Target, a phage tail tape measure protein from Hyphomicrobiales (possibly a single domain of it): MVSFASAQADYQARAEQWKQNYVNALASGREEQQQIQIRMMQEEAAHSQKDQASRIEGAEVAAQAEVSAGAAGVGGISLDNILTGINRKVDMKVQADKTNYLNTASQLTEELKATNTNIKNRINSVARPTAPNPLGYALQGIGGALKASATAA

Starting binder, a 68-residue minibinder: SEDEERLRRYLEEDQRRQERFEAALSRAQERARRSGGGVSSSQKFLIKMLKKAIPMTQKFIKLTKKLL

Structure prediction before any mutation:
């Protein structure tokens, strides 16, 4: 037979365990969310720098081609074809870098959304206890006495 | 208690982080308005990302407050 005092002590212990799980889930989830958000900002900054660097590099290559063509007496359609090829290479690199950034950013966005689901799942993995009702234990004593009397009869 | 002090620290840090995200969103939206129709795909994504991060951070703040 479990006394009310015993049930109350058990409830308090289980409530403390539930609270500790809740706090730990928040601490872990907070760190995960923070790391994902920091990485999202870092990836945006890196993409902006890489895009600018690719455009500067292409401009330098194109400028060198124009200088070299001038020195060699090459111009017209031949120079236009060379510059078109350089510009096409730059466009391909810029587009590939953009595609990689968008894929990474999309993945990080989904990971961020998942942090709330993970926190909820961890919180719910430990059942929230229910406080014992002292009236129920008083009725249990009455019910037990009635049951014992009926069996003895 | 040690857990209560820890949660209060987290709450303060998360509130400051949300304020930074809100300020960043405001600045990004102002830059987009000044650019007219010339908003880059990276700038559009930044705005979209910030709009998603703010309510998720607010939900986390709310969960933390439930224990305080």
């Amino acid at each position: 037979m479990v006394s009310f005092a015993s049930a109350q002590a058990d409830y308090q212990a289980r409530a403390e365990q539930w609270k500790q799980n809740y706090v730990n889930a928040l601490a872990s989830g907070r760190e995960e969310q923070q790391q994902i958000q920091i990485r999202m900002m870092q990836e945006e900054a890196a993409h902006s720098q890489k895009d600018q660097a690719s455009r500067i590099e292409g401009a330098e290559v194109a400028a060198q081609a124009e200088v070299s063509a001038g020195a060699a007496g090459v111009g017209g359609i031949s120079l236009d074809n060379i510059l078109t090829g350089i510009n096409r290479k730059v466009d391909m690199k810029v587009q590939a870098d953009k595609t990689n950034y968008l894929n990474t950013a999309s993945q990080l966005t989904e990971e961020l959304k998942a942090t709330n689901t993970n926190i909820k799942n961890r919180i719910n993995s430990v059942a929230r206890p229910t406080a014992p009702n002292p009236l129920g234990y008083a009725l249990q004593g009455i019910g037990g006495a009635l049951k014992a009397s009926a069996t003895a009869a | 208690s040690e857990d209560e002090e820890r949660l209060r620290r987290y709450l303060e840090e998360d509130q400051r982080r949300q304020e930074r995200f809100e300020a960043a969103l405001s600045r990004a939206q102002e830059r987009a308005r000044r650019s007219g129709g010339g908003v880059s795909s990276s700038q559009k994504f930044l705005i979209k990302m910030l709009k998603k991060a703010i309510p998720m951070t607010q939900k986390f703040i709310k969960l933390t407050k439930k224990l305080l």

All structures and binding effects described here are computed predictions, not measurements.

## Candidate 1: F60Y

Binder F60, on helix 2, rests against target L26, G29, R30, Q33 and I119. In this binder, F60Y is predicted not to alter binding. The tyrosine keeps these contacts except L26, while binder S41 and S42 lose their hydrogen bonds to target K98 and H47. The site seems to accept either ring, and the starting design remains the template.

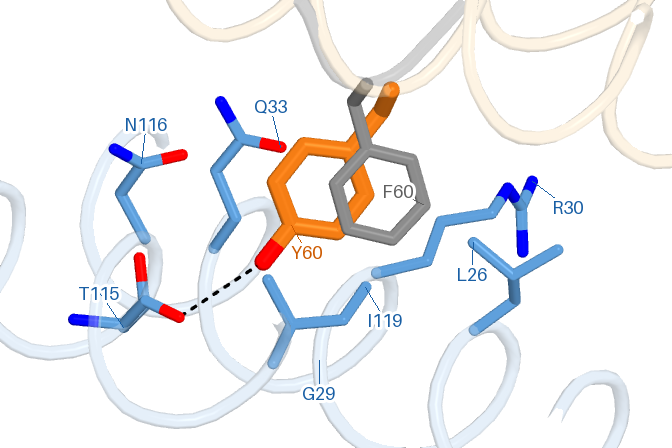
F60Y beside target L26, G29, R30, Q33 and I119, with the old side chain gray, the new one orange and target residues blue. Dashes in these pictures mark polar contacts in a single prediction; only those that persist from model to model count as bonds in the text.

## Candidate 2: R6E

Binder R6, on helix 1, only grazes target V23, N24 and A27. Relative to the template, R6E seems to disfavor complex formation in the model. The variant cannot be placed reliably, and such light contacts do not explain why. The new negative charge may be unwelcome on an already acidic helix. R6 stays.

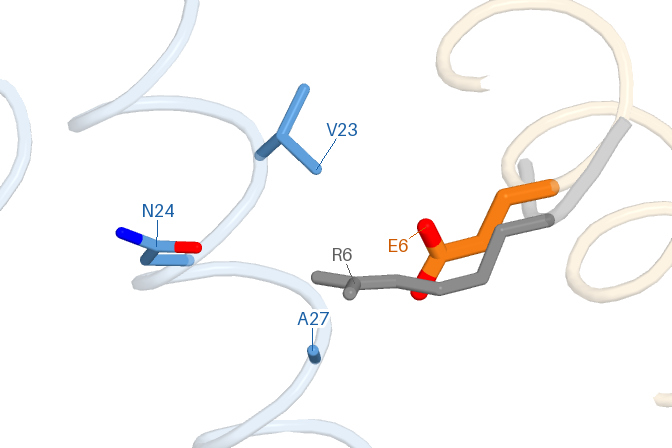
R6E with target V23, N24 and A27.

## Candidate 3: L63D

Binder L63, late in helix 2, hydrogen-bonds through its backbone to target Y22. Following L63D, the complex shows severely impaired predicted binding, and its geometry becomes uncertain. Aspartate offers the same backbone groups, so the likely cause is its charge in nonpolar surroundings or its poor fit to a helix. The mutation is dropped.

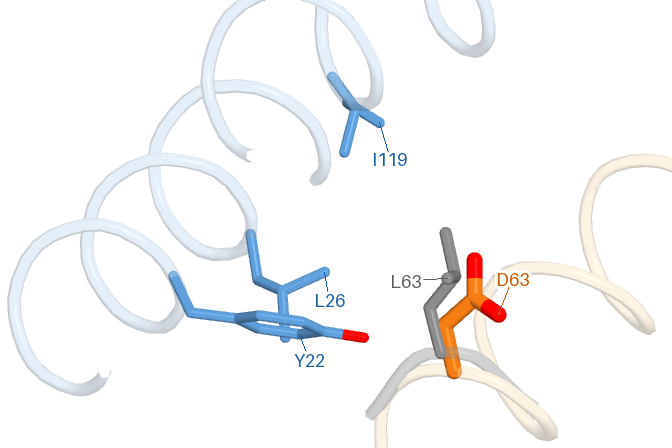
L63D, laid onto the earlier design's pose, with target Y22, L26 and I119.

## Candidate 4: R17K

Binder R17, on helix 1, lies against target Q34 and hydrogen-bonds to Q37. The binder with R17K is a predicted hit comparable to the template. Lysine keeps the Q37 bond but leaves Q34, and binder S42 trades target H47 for E44. Another long, flexible hydrogen-bond donor apparently serves about as well. The template is unchanged.

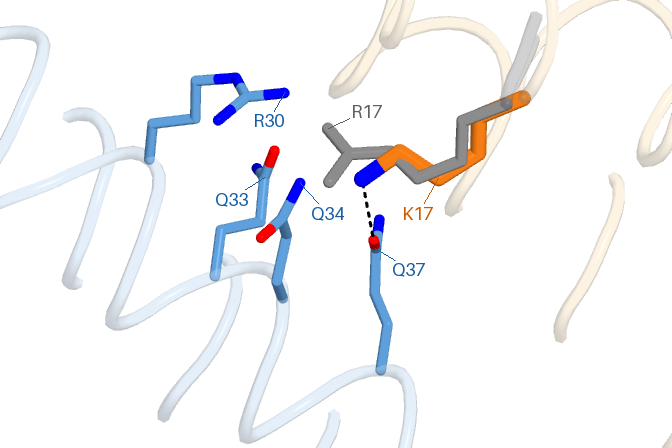
R17K with target R30, Q33, Q34 and Q37.

## Candidate 5: Y10F

Binder Y10, on helix 1, covers target A27 and R30. The computed binding call for Y10F is no change. Phenylalanine holds the same contacts and adds target L26, although binder E13 no longer packs against R30. The hydroxyl therefore looks dispensable. The template keeps Y10.

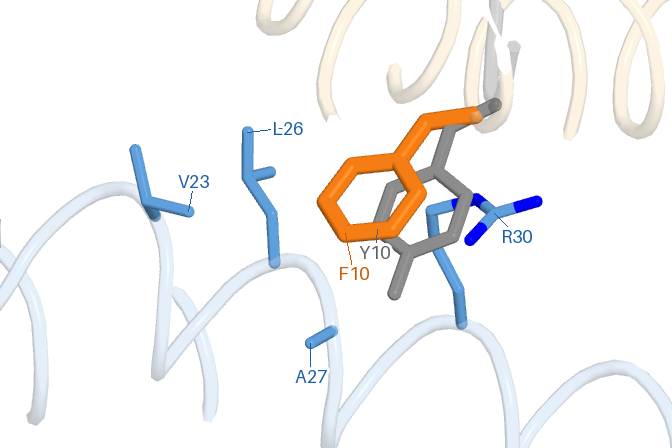
Y10F with target V23, L26, A27 and R30.

## Candidate 6: L67T

Binder L67, at the end of helix 2, nestles against target W18 and Y22. L67T yields a binder expected to grip the target less firmly than the template does. No dependable binding mode emerges. Threonine is shorter, more polar and less suited to a helix, so it probably covers these aromatic rings poorly. L67 stays.

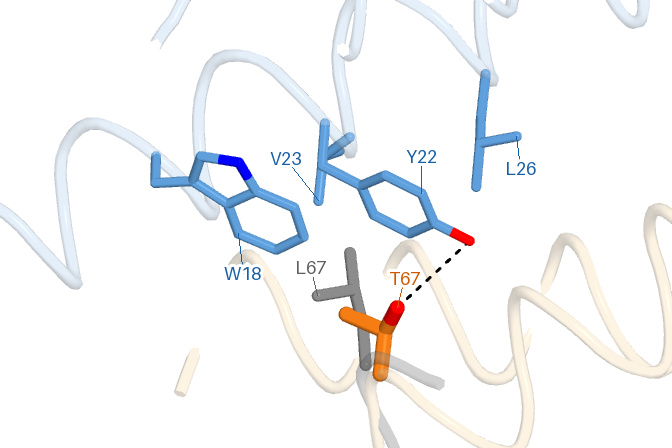
L67T with target W18, Y22, V23 and L26.

## Candidate 7: A53S

Binder A53, midway along helix 2, brushes target Q37 and L112. In this binder, A53S boosts predicted binding. Serine makes the same faint contacts, so they do not account for the gain, though a small hydroxyl could suit the neighboring Q37 amide. This candidate becomes the template.

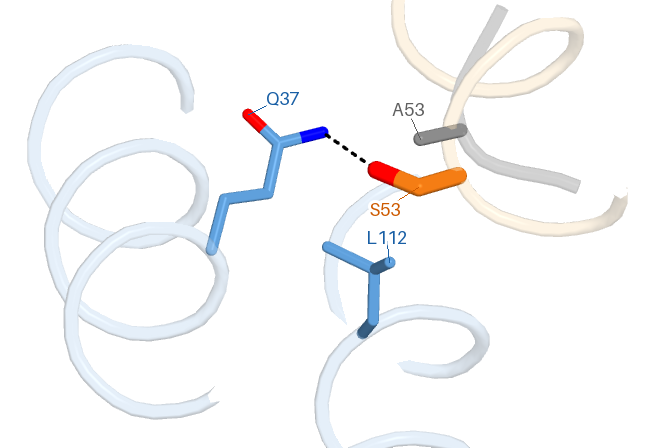
A53S with target Q37 and L112.

## Candidate 8: S42A

Binder S42, near the start of helix 2, hydrogen-bonds to target H47. Relative to the template, S42A seems to leave modelled complex formation unaffected. Alanine sits against target S48 instead, and binder D3 and L63 pick up contacts with target V23 and K120. The H47 bond appears to be optional or easily offset. The mutation is not carried forward.

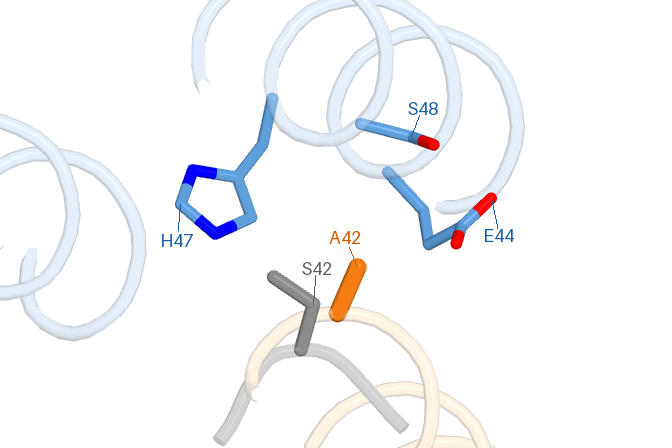
S42A with target E44, H47 and S48, the old binder laid onto the new pose.

## Candidate 9: R17I

Binder R17 still meets target Q34 and hydrogen-bonds to Q37. Following R17I, the complex shows greatly impaired binding in the prediction, with no trustworthy placement of the binder. Unlike arginine or lysine, the short, branched isoleucine has no side-chain donor, which likely makes it a poor partner for these glutamines. R17 stays.

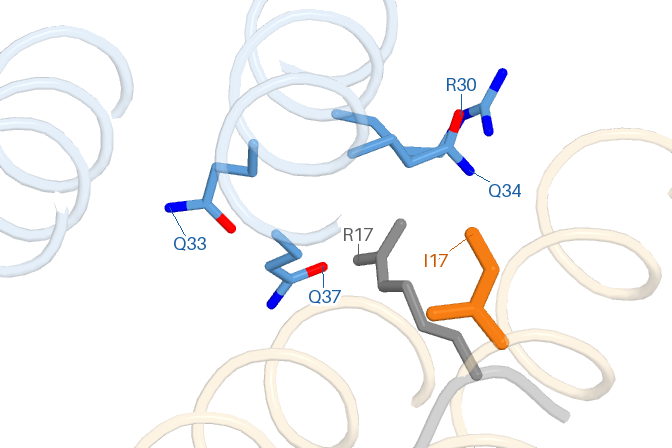
R17I with target R30, Q33, Q34 and Q37.

## Candidate 10: R17Y

The mutation again replaces binder R17, the partner of target Q34 and Q37. The binder with R17Y is a weaker predicted hit than the template, and how it would sit is unclear. Tyrosine can donate a hydrogen bond, but its rigid ring may not aim the hydroxyl at Q37, and it lacks the positive charge. The template stands.

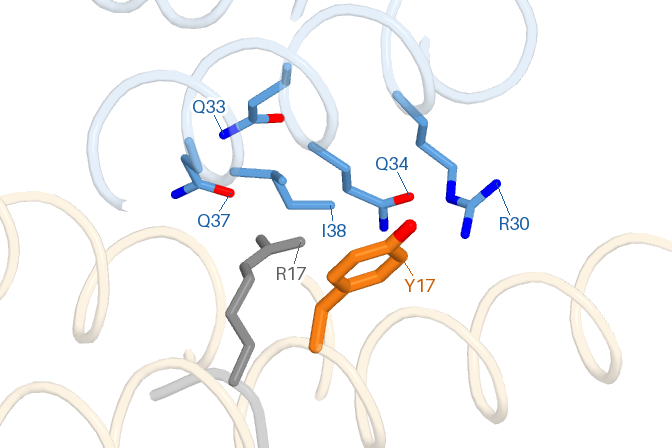
R17Y with target R30, Q33, Q34, Q37 and I38.

## Candidate 11: F45A

In the current template, binder F45 on helix 2 leans on target L102 and A105. The computed binding call for F45A is a gain. Alanine only skims target Y101 and L102, while binder M49 now reaches A105. Removing the ring may let the helix settle more comfortably against the target. The template becomes A53S+F45A.

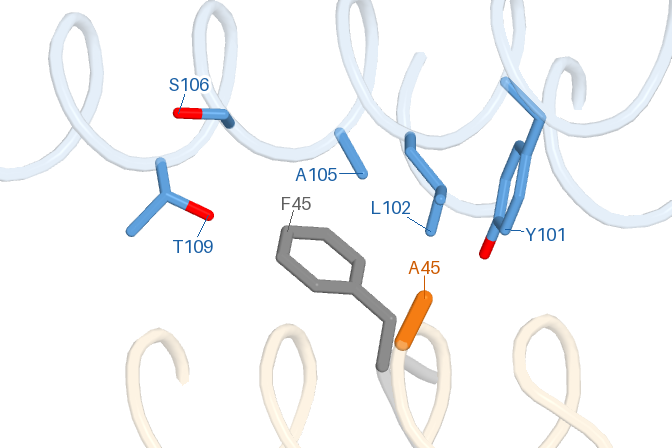
F45A with target Y101, L102, A105, S106 and T109.

## Candidate 12: Y10L

Binder Y10 lays its ring over target A27 and R30. Y10L yields a binder predicted to grip far less firmly than the template. Leucine keeps A27 but loses R30. Binder D3 also loses its hydrogen bond to target Q20, while binder R17 gains one to the R30 backbone. Since phenylalanine is tolerated, the likely requirement is a broad aromatic face against the arginine. Y10 stays.

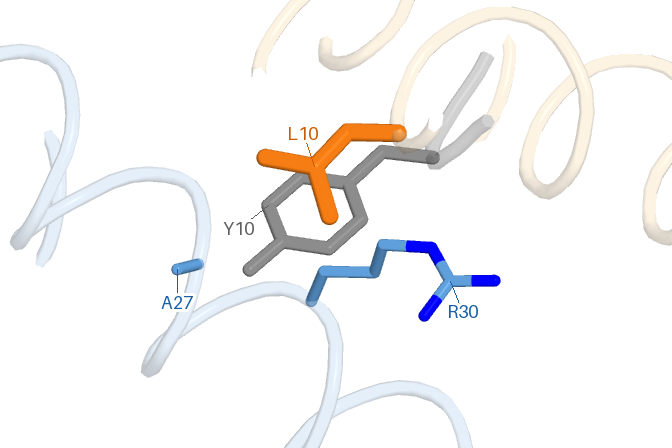
Y10L with target A27 and R30.

## Candidate 13: F60E

Binder F60 sits among target L26, R30, Q33 and I119. In this binder, F60E sharply reduces predicted binding and leaves the arrangement of the complex in doubt. Glutamate could in principle pair with R30, but it probably puts a charge against L26 and I119 while giving up the packing that either aromatic ring supplies. F60 stays.

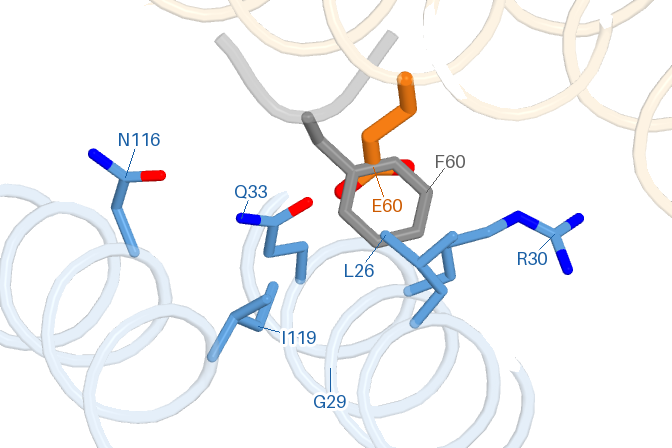
F60E with target L26, G29, R30, Q33, N116 and I119.

## Candidate 14: E19A

Binder E19, on helix 1, has no lasting contact with the target. Relative to the template, E19A seems to leave predicted complex formation as it is. Alanine is likewise out of contact, and both residues suit a helix, which plausibly explains the indifference. The template keeps E19.

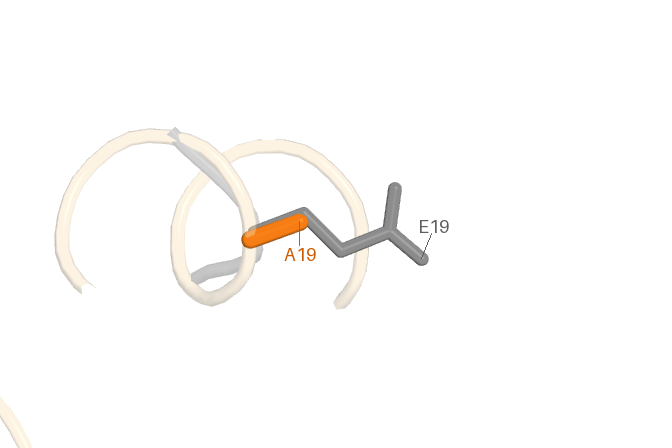
E19A, with no target residue close enough to be drawn.

## Candidate 15: R17N

Binder R17 contacts target Q34 and hydrogen-bonds to Q37, close to the like charge of target R30. Following R17N, the complex shows much poorer computed binding. Asparagine bonds to Q34 instead of Q37. Elsewhere, binder M56 and L63 lose target K113 and I123, while binder S42 and S53 gain packing against target Y101 and Q37. Polarity alone seems insufficient: of the replacements tried, only lysine shares arginine's length, flexibility and charge, and only lysine holds level. R17 stays.

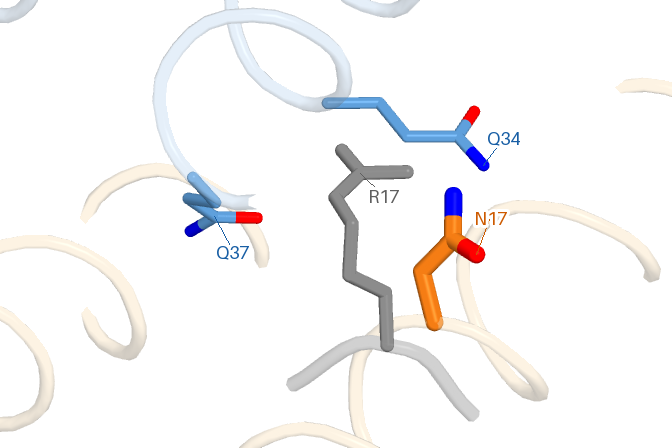
R17N with target Q34 and Q37.

## Candidate 16: K66P

Binder K66, near the end of helix 2, makes glancing contact with target Y22. The binder with K66P is a weaker hit than the template in the model. Proline has no stable contact with the target, and binder L63 loses target I123. Lacking a backbone NH, proline probably distorts the turn that carries binder L63 and L67. The mutation is dropped.

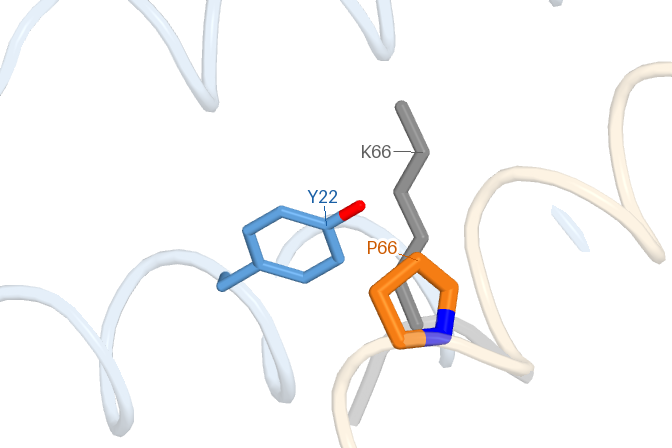
K66P with target Y22.

## Candidate 17: L46F

Binder L46, on helix 2, lies against target E44. The predicted binding call for L46F is a large gain. Phenylalanine keeps E44 and extends to target M41. On helix 1, binder F21 adds target M40 and binder A24 adds M41, though binder M56 stops packing against target N116. Flexible methionines pack well around aromatic rings, and the larger side chain likely helps both helices close over this patch. The mutation joins the template.

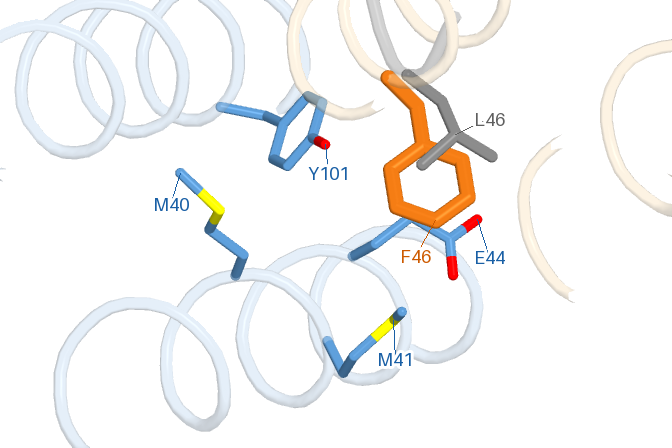
L46F with target M40, M41, E44 and Y101.

## Final design

The best design overall is F45A+L46F+A53S: SEDEERLRRYLEEDQRRQERFEAALSRAQERARRSGGGVSSSQKAFIKMLKKSIPMTQKFIKLTKKLL

It is predicted to bind far better than the starting design, with a confidently modelled interface. In this complex, binder S53 hydrogen-bonds to target Q37 and rests against M40, contacts not seen when the serine is first introduced.

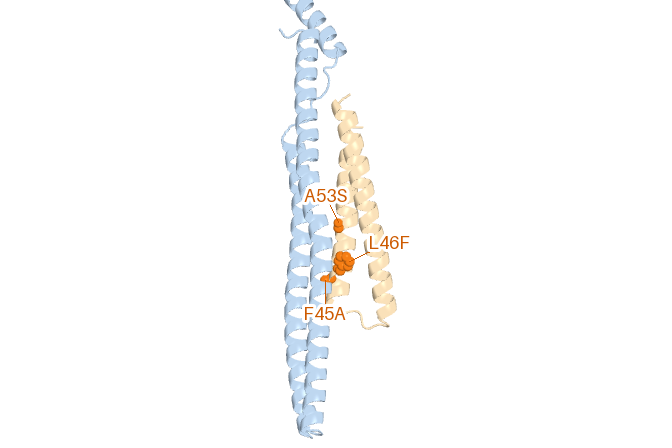
The whole final complex, with the target pale blue, the binder pale orange and side chains that differ from the start as orange spheres.

## What this target wants

The predictions favor aromatic rings on both sides of the binder's contact with target R30: tyrosine or phenylalanine at binder position 10, by target A27, and at position 60, by target I119. Binder E13 and D14 add salt bridges to R30, though neither is varied here. Target Q37 is a polar hub, best met by arginine or lysine at binder position 17 and a serine at 53, alongside binder T57.

Around target M40 and M41, the models favor phenylalanine at binder position 46, supported by binder F21, A24 and M49. Bulk is not useful everywhere, since alanine does better than phenylalanine at neighboring position 45. Near target W18, Y22 and I123, they favor leucines at binder positions 63 and 67 on an unbroken helix. Binder positions 19 and 42 tolerate alanine.

The predictions argue against acidic residues at binder positions 6, 60 and 63, leucine at 10, short or rigid side chains at 17, proline at 66 and threonine at 67.